The antibody covers a largely basic patch on its target, a SmpA/OmlA family protein from Sphingomonadales. The patch includes a helix bearing arginines and hydrophobic side chains, along with neighbouring strands and loops of mixed charge.

Target sequence: MIRKLAIFAMLPAVAGCASTIPPPAPALPTAAQSALNDVAGLDLVMGKTARQLVRLFGNPRADVSEPPARKLQFSSGACILDAYLYPSPNGGENRVTHIDTRRSDGAVVDRVSCVNALRTR

Starting Fv: VH: EVQLVQSGAEVKKPGESLKISCKGSGYTFTNLIVGWVRQMPGKGLEWMGDIFLHPLQPTYSEKFKVQVTISADKSISTAYLQWSSLKASDTAMYYCAREGDGEDDGAEDVFDYWGQGTLVTVSS VL: DIVMTQTPLSLSVTPGQPASISCRSSQSLLQSDGDIELHWYLQKPGQSPQLLIYKASNRASGVPDRFSGSGSGTDFTLKISRVEAEDVGVYYCSQNYGAPETFGQGTKVEIK

All structures and outcomes here come from computation, with no affinity measured. Numbering runs sequentially along each chain rather than following an antibody scheme. Binder residues are marked VH or VL, and unmarked residues are the target's. Each variant is built on and compared with the baseline, the best design so far.

## Variant 1: VL E101D

VL Glu101 in CDR-L3 forms salt bridges with Arg51 and Arg55 on the helix and rests against Arg55. Shortening it is predicted to be neutral, so the baseline stays. Aspartate keeps the salt bridges but loses the packing, suggesting that charge matters more than length here.

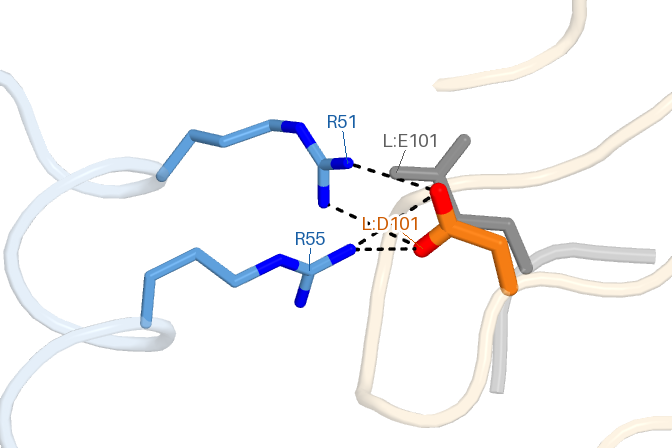
VL E101D beside Arg51 and Arg55, with the old side chain gray, the new one orange and target residues blue. Throughout, dashed lines are the polar contacts of just the one model drawn; the discussion ignores those that don't recur across predictions.

## Variant 2: VH E108K

VH Glu108 in CDR-H3 pairs with Arg95 and lies against Glu93, hydrogen bonding to its backbone despite their like charges. With lysine, predicted affinity falls. The variant cannot be placed reliably on the target, but the charge reversal probably turns attraction to Arg95 into repulsion.

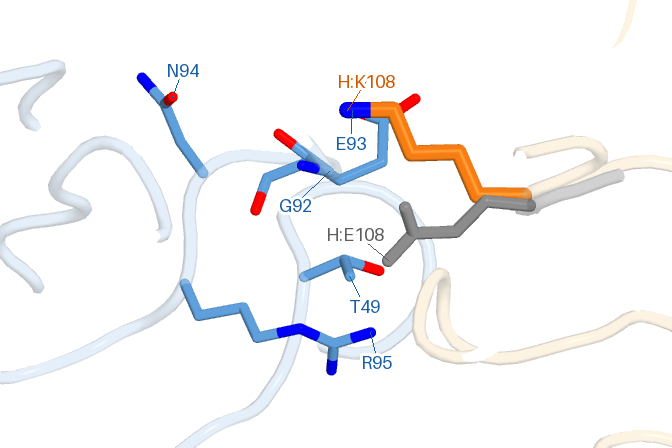
VH E108K overlaid on the baseline pose, near Glu93 and Arg95.

## Variant 3: VL D33A

In CDR-L1, VL Asp33 makes a closely packed salt bridge with Arg70 but also sits near acidic Glu93. Alanine is predicted to be neutral and is not kept. It only grazes Arg70, while VH Glu108 gains contact with Gly92. Losing an attraction and a repulsion together may roughly cancel out.

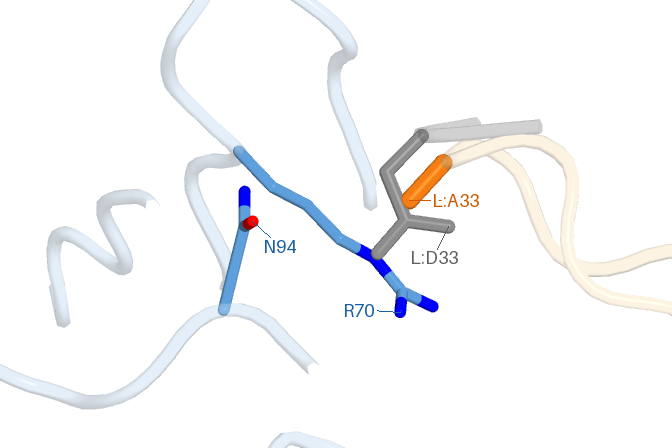
VL D33A with Arg70 and Asn94.

## Variant 4: VH D50Q and F52S

Both positions lie in CDR-H2, where VH Asp50 forms a salt bridge with Arg55 and VH Phe52 covers Lys48, Gln52 and Leu56. The pair is predicted to be strongly deleterious. No dependable model of the complex emerges. Removing a charge partner and a broad nonpolar surface plausibly loosens the hold on the helix, though the separate costs are unknown.

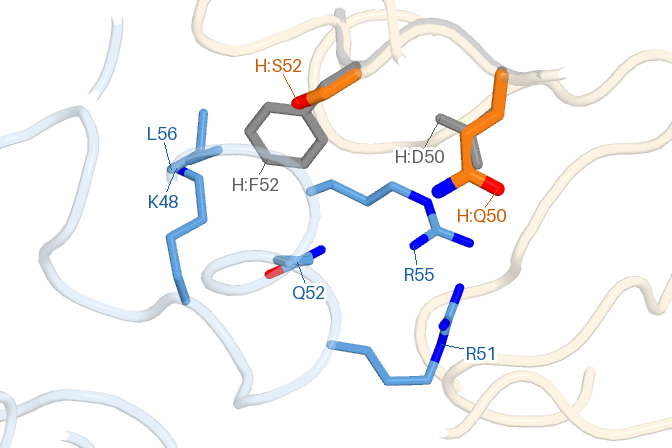
VH D50Q and F52S overlaid on the baseline pose, with Lys48, Gln52, Arg55 and Leu56.

## Variant 5: VH E99D

VH Glu99 in CDR-H3 forms a salt bridge with Arg51. Predicted affinity rises with aspartate, and this variant becomes the baseline. The bridge persists, the VH Asn31 backbone now hydrogen bonds to Gln52, and VH Gln57 bonds to the Arg55 backbone. VH Asp109 also meets Glu93, while VL Asp33 is no longer near that acid. The shorter side chain may let the surrounding loops settle more snugly.

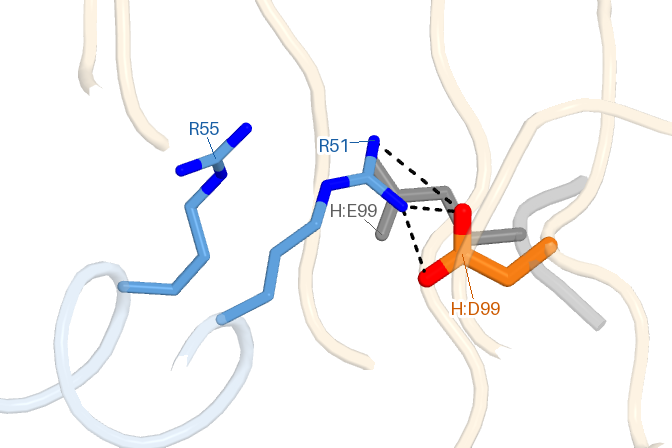
VH E99D with Arg51 and Arg55.

## Variant 6: VL E101D

On the new baseline, VL Glu101 still bridges Arg51 and Arg55. This time aspartate is predicted to be beneficial and is carried forward. The salt bridges remain, while VH His54 loses contact with Leu44 and VL Ser32 loses its hydrogen bond to Arg70, so the contacts do not explain the gain. The contrast with variant 1 suggests coupling to VH Asp99, which shares Arg51.

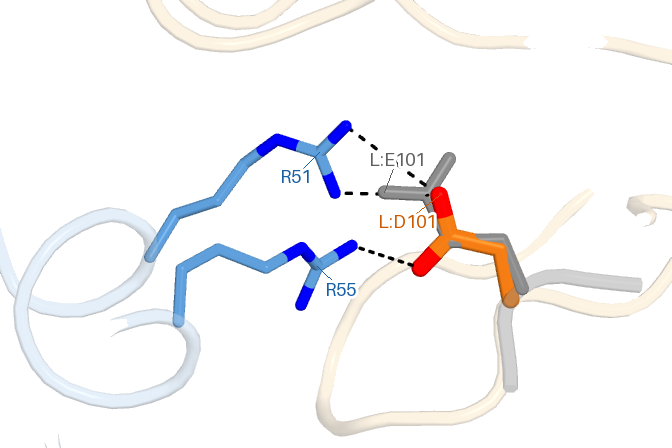
VL E101D with Arg51 and Arg55.

## Variant 7: VL Q31N

VL Gln31 in CDR-L1 lies against Arg70 and hydrogen bonds to it. The shorter amide raises predicted affinity and joins the baseline. Asparagine still touches Arg70 without that bond, and VL Tyr97 gains a hydrogen bond to Asp63. The benefit may therefore be indirect, arising from how the light chain sits on the strands.

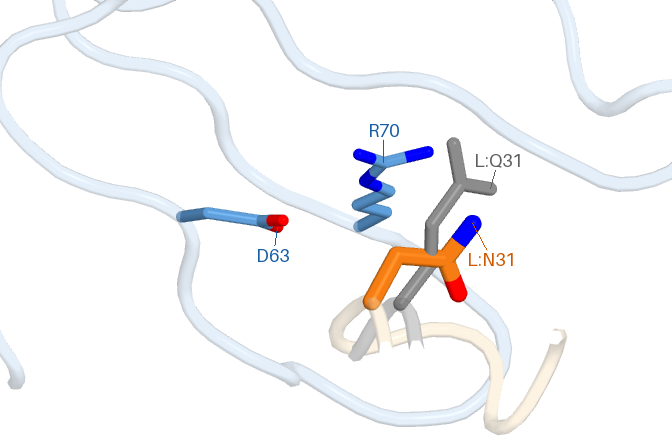
VL Q31N with Asp63 and Arg70.

## Variant 8: VH D109R

VH Asp109 in CDR-H3 hydrogen bonds to Thr49 and nestles among Thr49, Arg51 and the like-charged Glu93. Predicted affinity falls sharply with arginine. It touches the same neighbours but loses the hydrogen bond. That loss, plus a bulky cation beside Arg51, probably outweighs any relief of repulsion from Glu93.

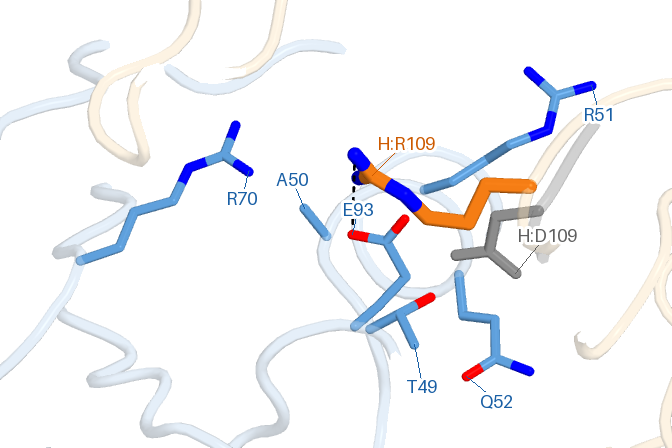
VH D109R with Thr49, Arg51 and Glu93.

## Variant 9: VH F52N and D99Y

VH Phe52 now spans Lys48, Gln52, Arg55 and Leu56, and VH Asp99 pairs with Arg51. Together the mutations are predicted to be deleterious. Asparagine scarcely reaches the helix, and tyrosine trades the salt bridge for a hydrogen bond to Arg55. New hydrogen bonds elsewhere apparently cannot replace the lost packing and charge, although neither mutation can be blamed alone.

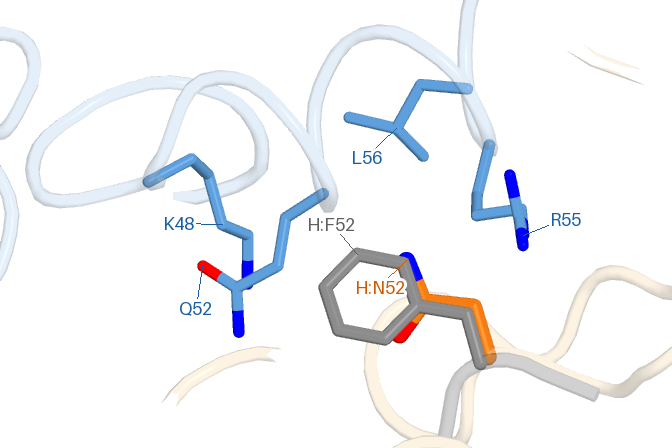
VH F52N with Lys48, Gln52, Arg55 and Leu56.

## Variant 10: VL S32N

VL Ser32 in CDR-L1 sits along strand residues Asp63, Val64 and Ser65, hydrogen bonding to Asp63 and the Val64 backbone. Asparagine lowers predicted affinity. It bonds to the side chain and backbone of Asp63 and reaches Arg70, but the Val64 bond disappears, as does the bond from VL Tyr97 to Asp63. The larger group seems to disturb a closely fitted polar network.

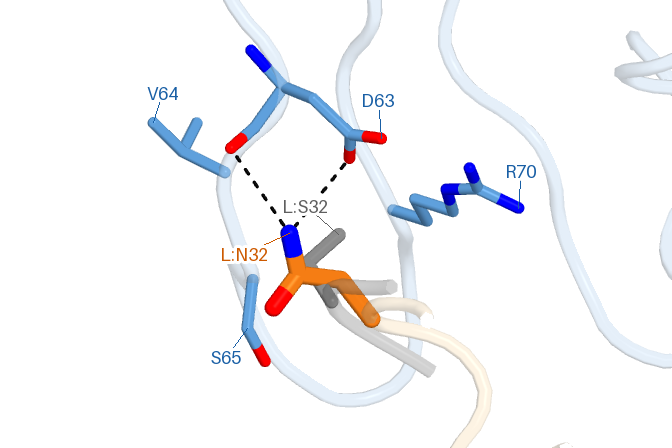
VL S32N with Asp63, Val64, Ser65 and Arg70.

## Variant 11: VL S32L

Leucine replaces the same serine, whose hydrogen bond partners are Asp63 and Val64. The result is a large fall in predicted affinity. Leucine contacts the strand and Arg70 without hydrogen bonding, and VL Tyr97 again lets go of Asp63. Some VH contacts with the helix also vanish. Covering polar groups without satisfying them likely adds to the cost of extra bulk.

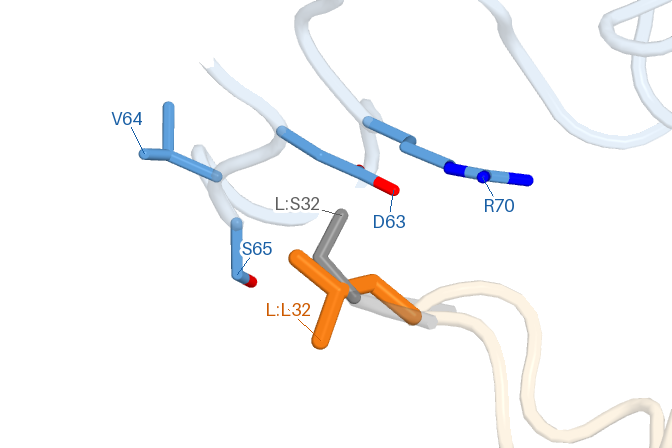
VL S32L with Asp63, Val64, Ser65 and Arg70.

## Variant 12: VL S32D and G98S

This variant changes the strand-bound VL Ser32 along with VL Gly98, which just brushes Asn59 from CDR-L3. The combination is predicted to be highly deleterious. Aspartate keeps the Val64 backbone bond but puts negative charge next to Asp63, and the VL Tyr97 bond is lost. VL Ser98 still hardly meets Asn59. Repulsion is a plausible cause, though the mutations are not tested separately.

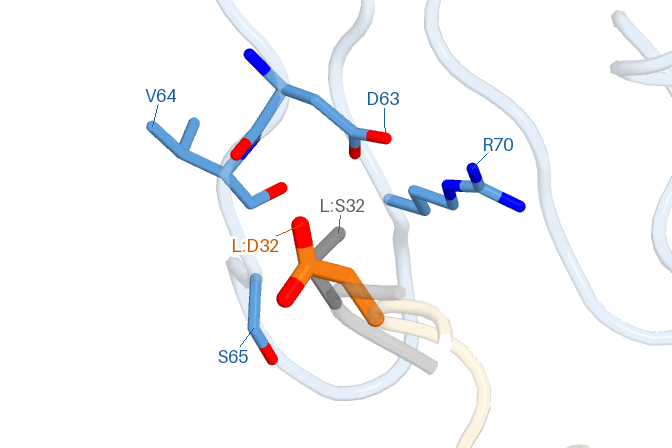
VL S32D with Asp63, Val64, Ser65 and Arg70.

## Variant 13: VH F52L and VL A99I

VH Phe52 lies across Lys48, Gln52, Arg55 and Leu56, while VL Ala99 in CDR-L3 offers only a backbone hydrogen bond to Asn59. Predicted affinity rises, and both mutations enter the baseline. Leucine retains the ring's partners, and isoleucine keeps the backbone bond while adding contact with Val54 and Arg55. VH Ile33 now meets Arg51, and VH His54 hydrogen bonds to Asp43 and Lys48. Fuller nonpolar coverage of the helix is the likely reason, with credit going to the pair.

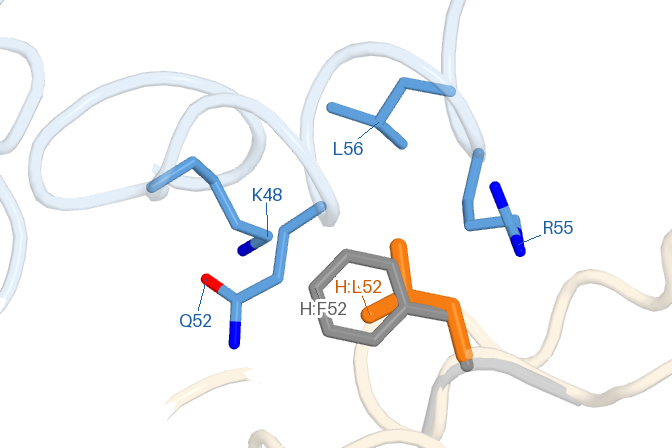
VH F52L with Lys48, Gln52, Arg55 and Leu56.

## Variant 14: VH T59D and VL G98L

VH Thr59 in CDR-H2 leans on Arg55, and VL Gly98 skims Asn59. Predicted affinity is essentially unchanged, so neither mutation is kept. Aspartate exchanges the Arg55 contact for a salt bridge with Arg121, and leucine settles against Asn59. These gains may merely offset the lost packing and the cost of stripping water from charged groups.

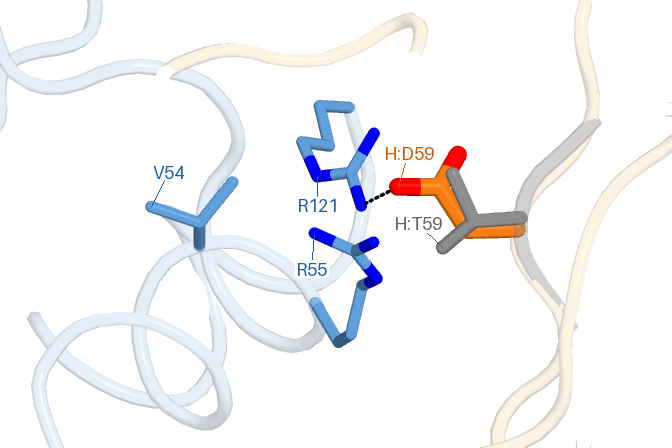
VH T59D with Val54, Arg55 and Arg121.

## Variant 15: VH I33D and L52Q

VH Ile33 in CDR-H1 touches Arg51, Gln52 and Arg55, while VH Leu52 covers Lys48, Gln52, Arg55 and Leu56. Making both polar is predicted to be deleterious. Aspartate makes only glancing contact with Gln52, and glutamine engages Gln52 alone, bonding to its backbone. VH Asp50 gains a salt bridge with Arg51, but this apparently cannot make up for the pair's lost nonpolar contact.

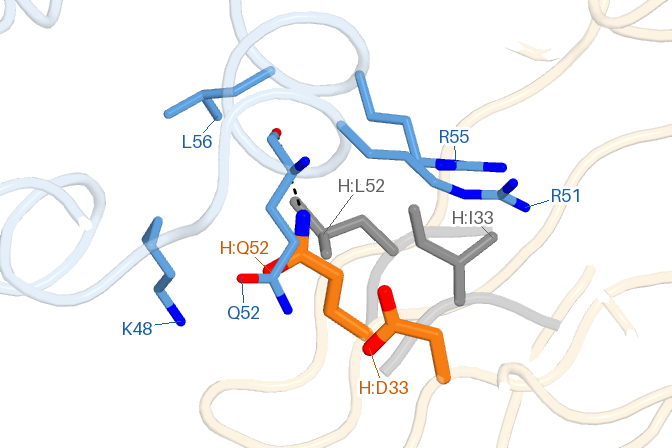
VH I33D and L52Q with Lys48, Arg51, Gln52, Arg55 and Leu56.

## What the predictions favor

The best design is variant 13, with predicted affinity far above the start. It carries VH F52L and E99D, plus VL Q31N, A99I and E101D.

Final Fv: VH: EVQLVQSGAEVKKPGESLKISCKGSGYTFTNLIVGWVRQMPGKGLEWMGDILLHPLQPTYSEKFKVQVTISADKSISTAYLQWSSLKASDTAMYYCARDGDGEDDGAEDVFDYWGQGTLVTVSS VL: DIVMTQTPLSLSVTPGQPASISCRSSQSLLNSDGDIELHWYLQKPGQSPQLLIYKASNRASGVPDRFSGSGSGTDFTLKISRVEAEDVGVYYCSQNYGIPDTFGQGTKVEIK

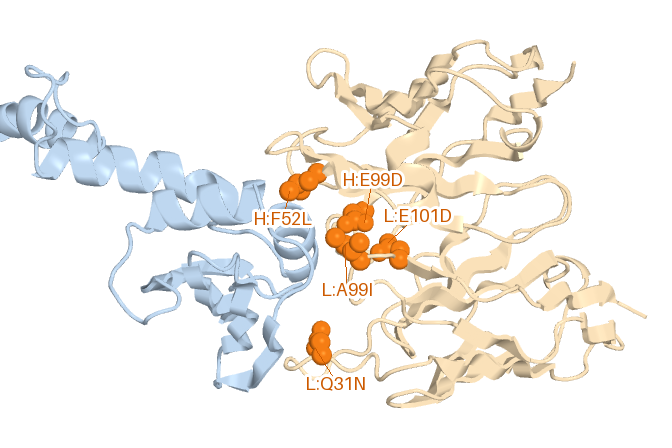
The final complex, with the target pale blue, the binder pale orange and side chains that differ from the start as orange spheres.

The predictions favor surrounding Arg51 and Arg55 with short acids, namely VH Asp50, VH Asp99 and VL Asp101. They also favor nonpolar cover for the same helix from VH Ile33, VH Leu52 and VL Ile99. This suits arginine, whose charged tip can pair with an acid while its stem packs against hydrophobic groups. In CDR-H3, acids are preferred to bases at VH 108, facing Arg95, and at VH 109, beside Thr49 and Arg51. Along the strands, compact polar residues do best, with VL Asn31 against Arg70 and VL Ser32 bonding to Asp63 and Val64.

VL 33 tolerates alanine, and VH 59 and VL 98 tolerate a joint change, without predicted gain. The changes to avoid are positive charge at VH 108 or 109, larger side chains at VL 32, and probably polar residues at VH 52, although these only appear alongside other mutations.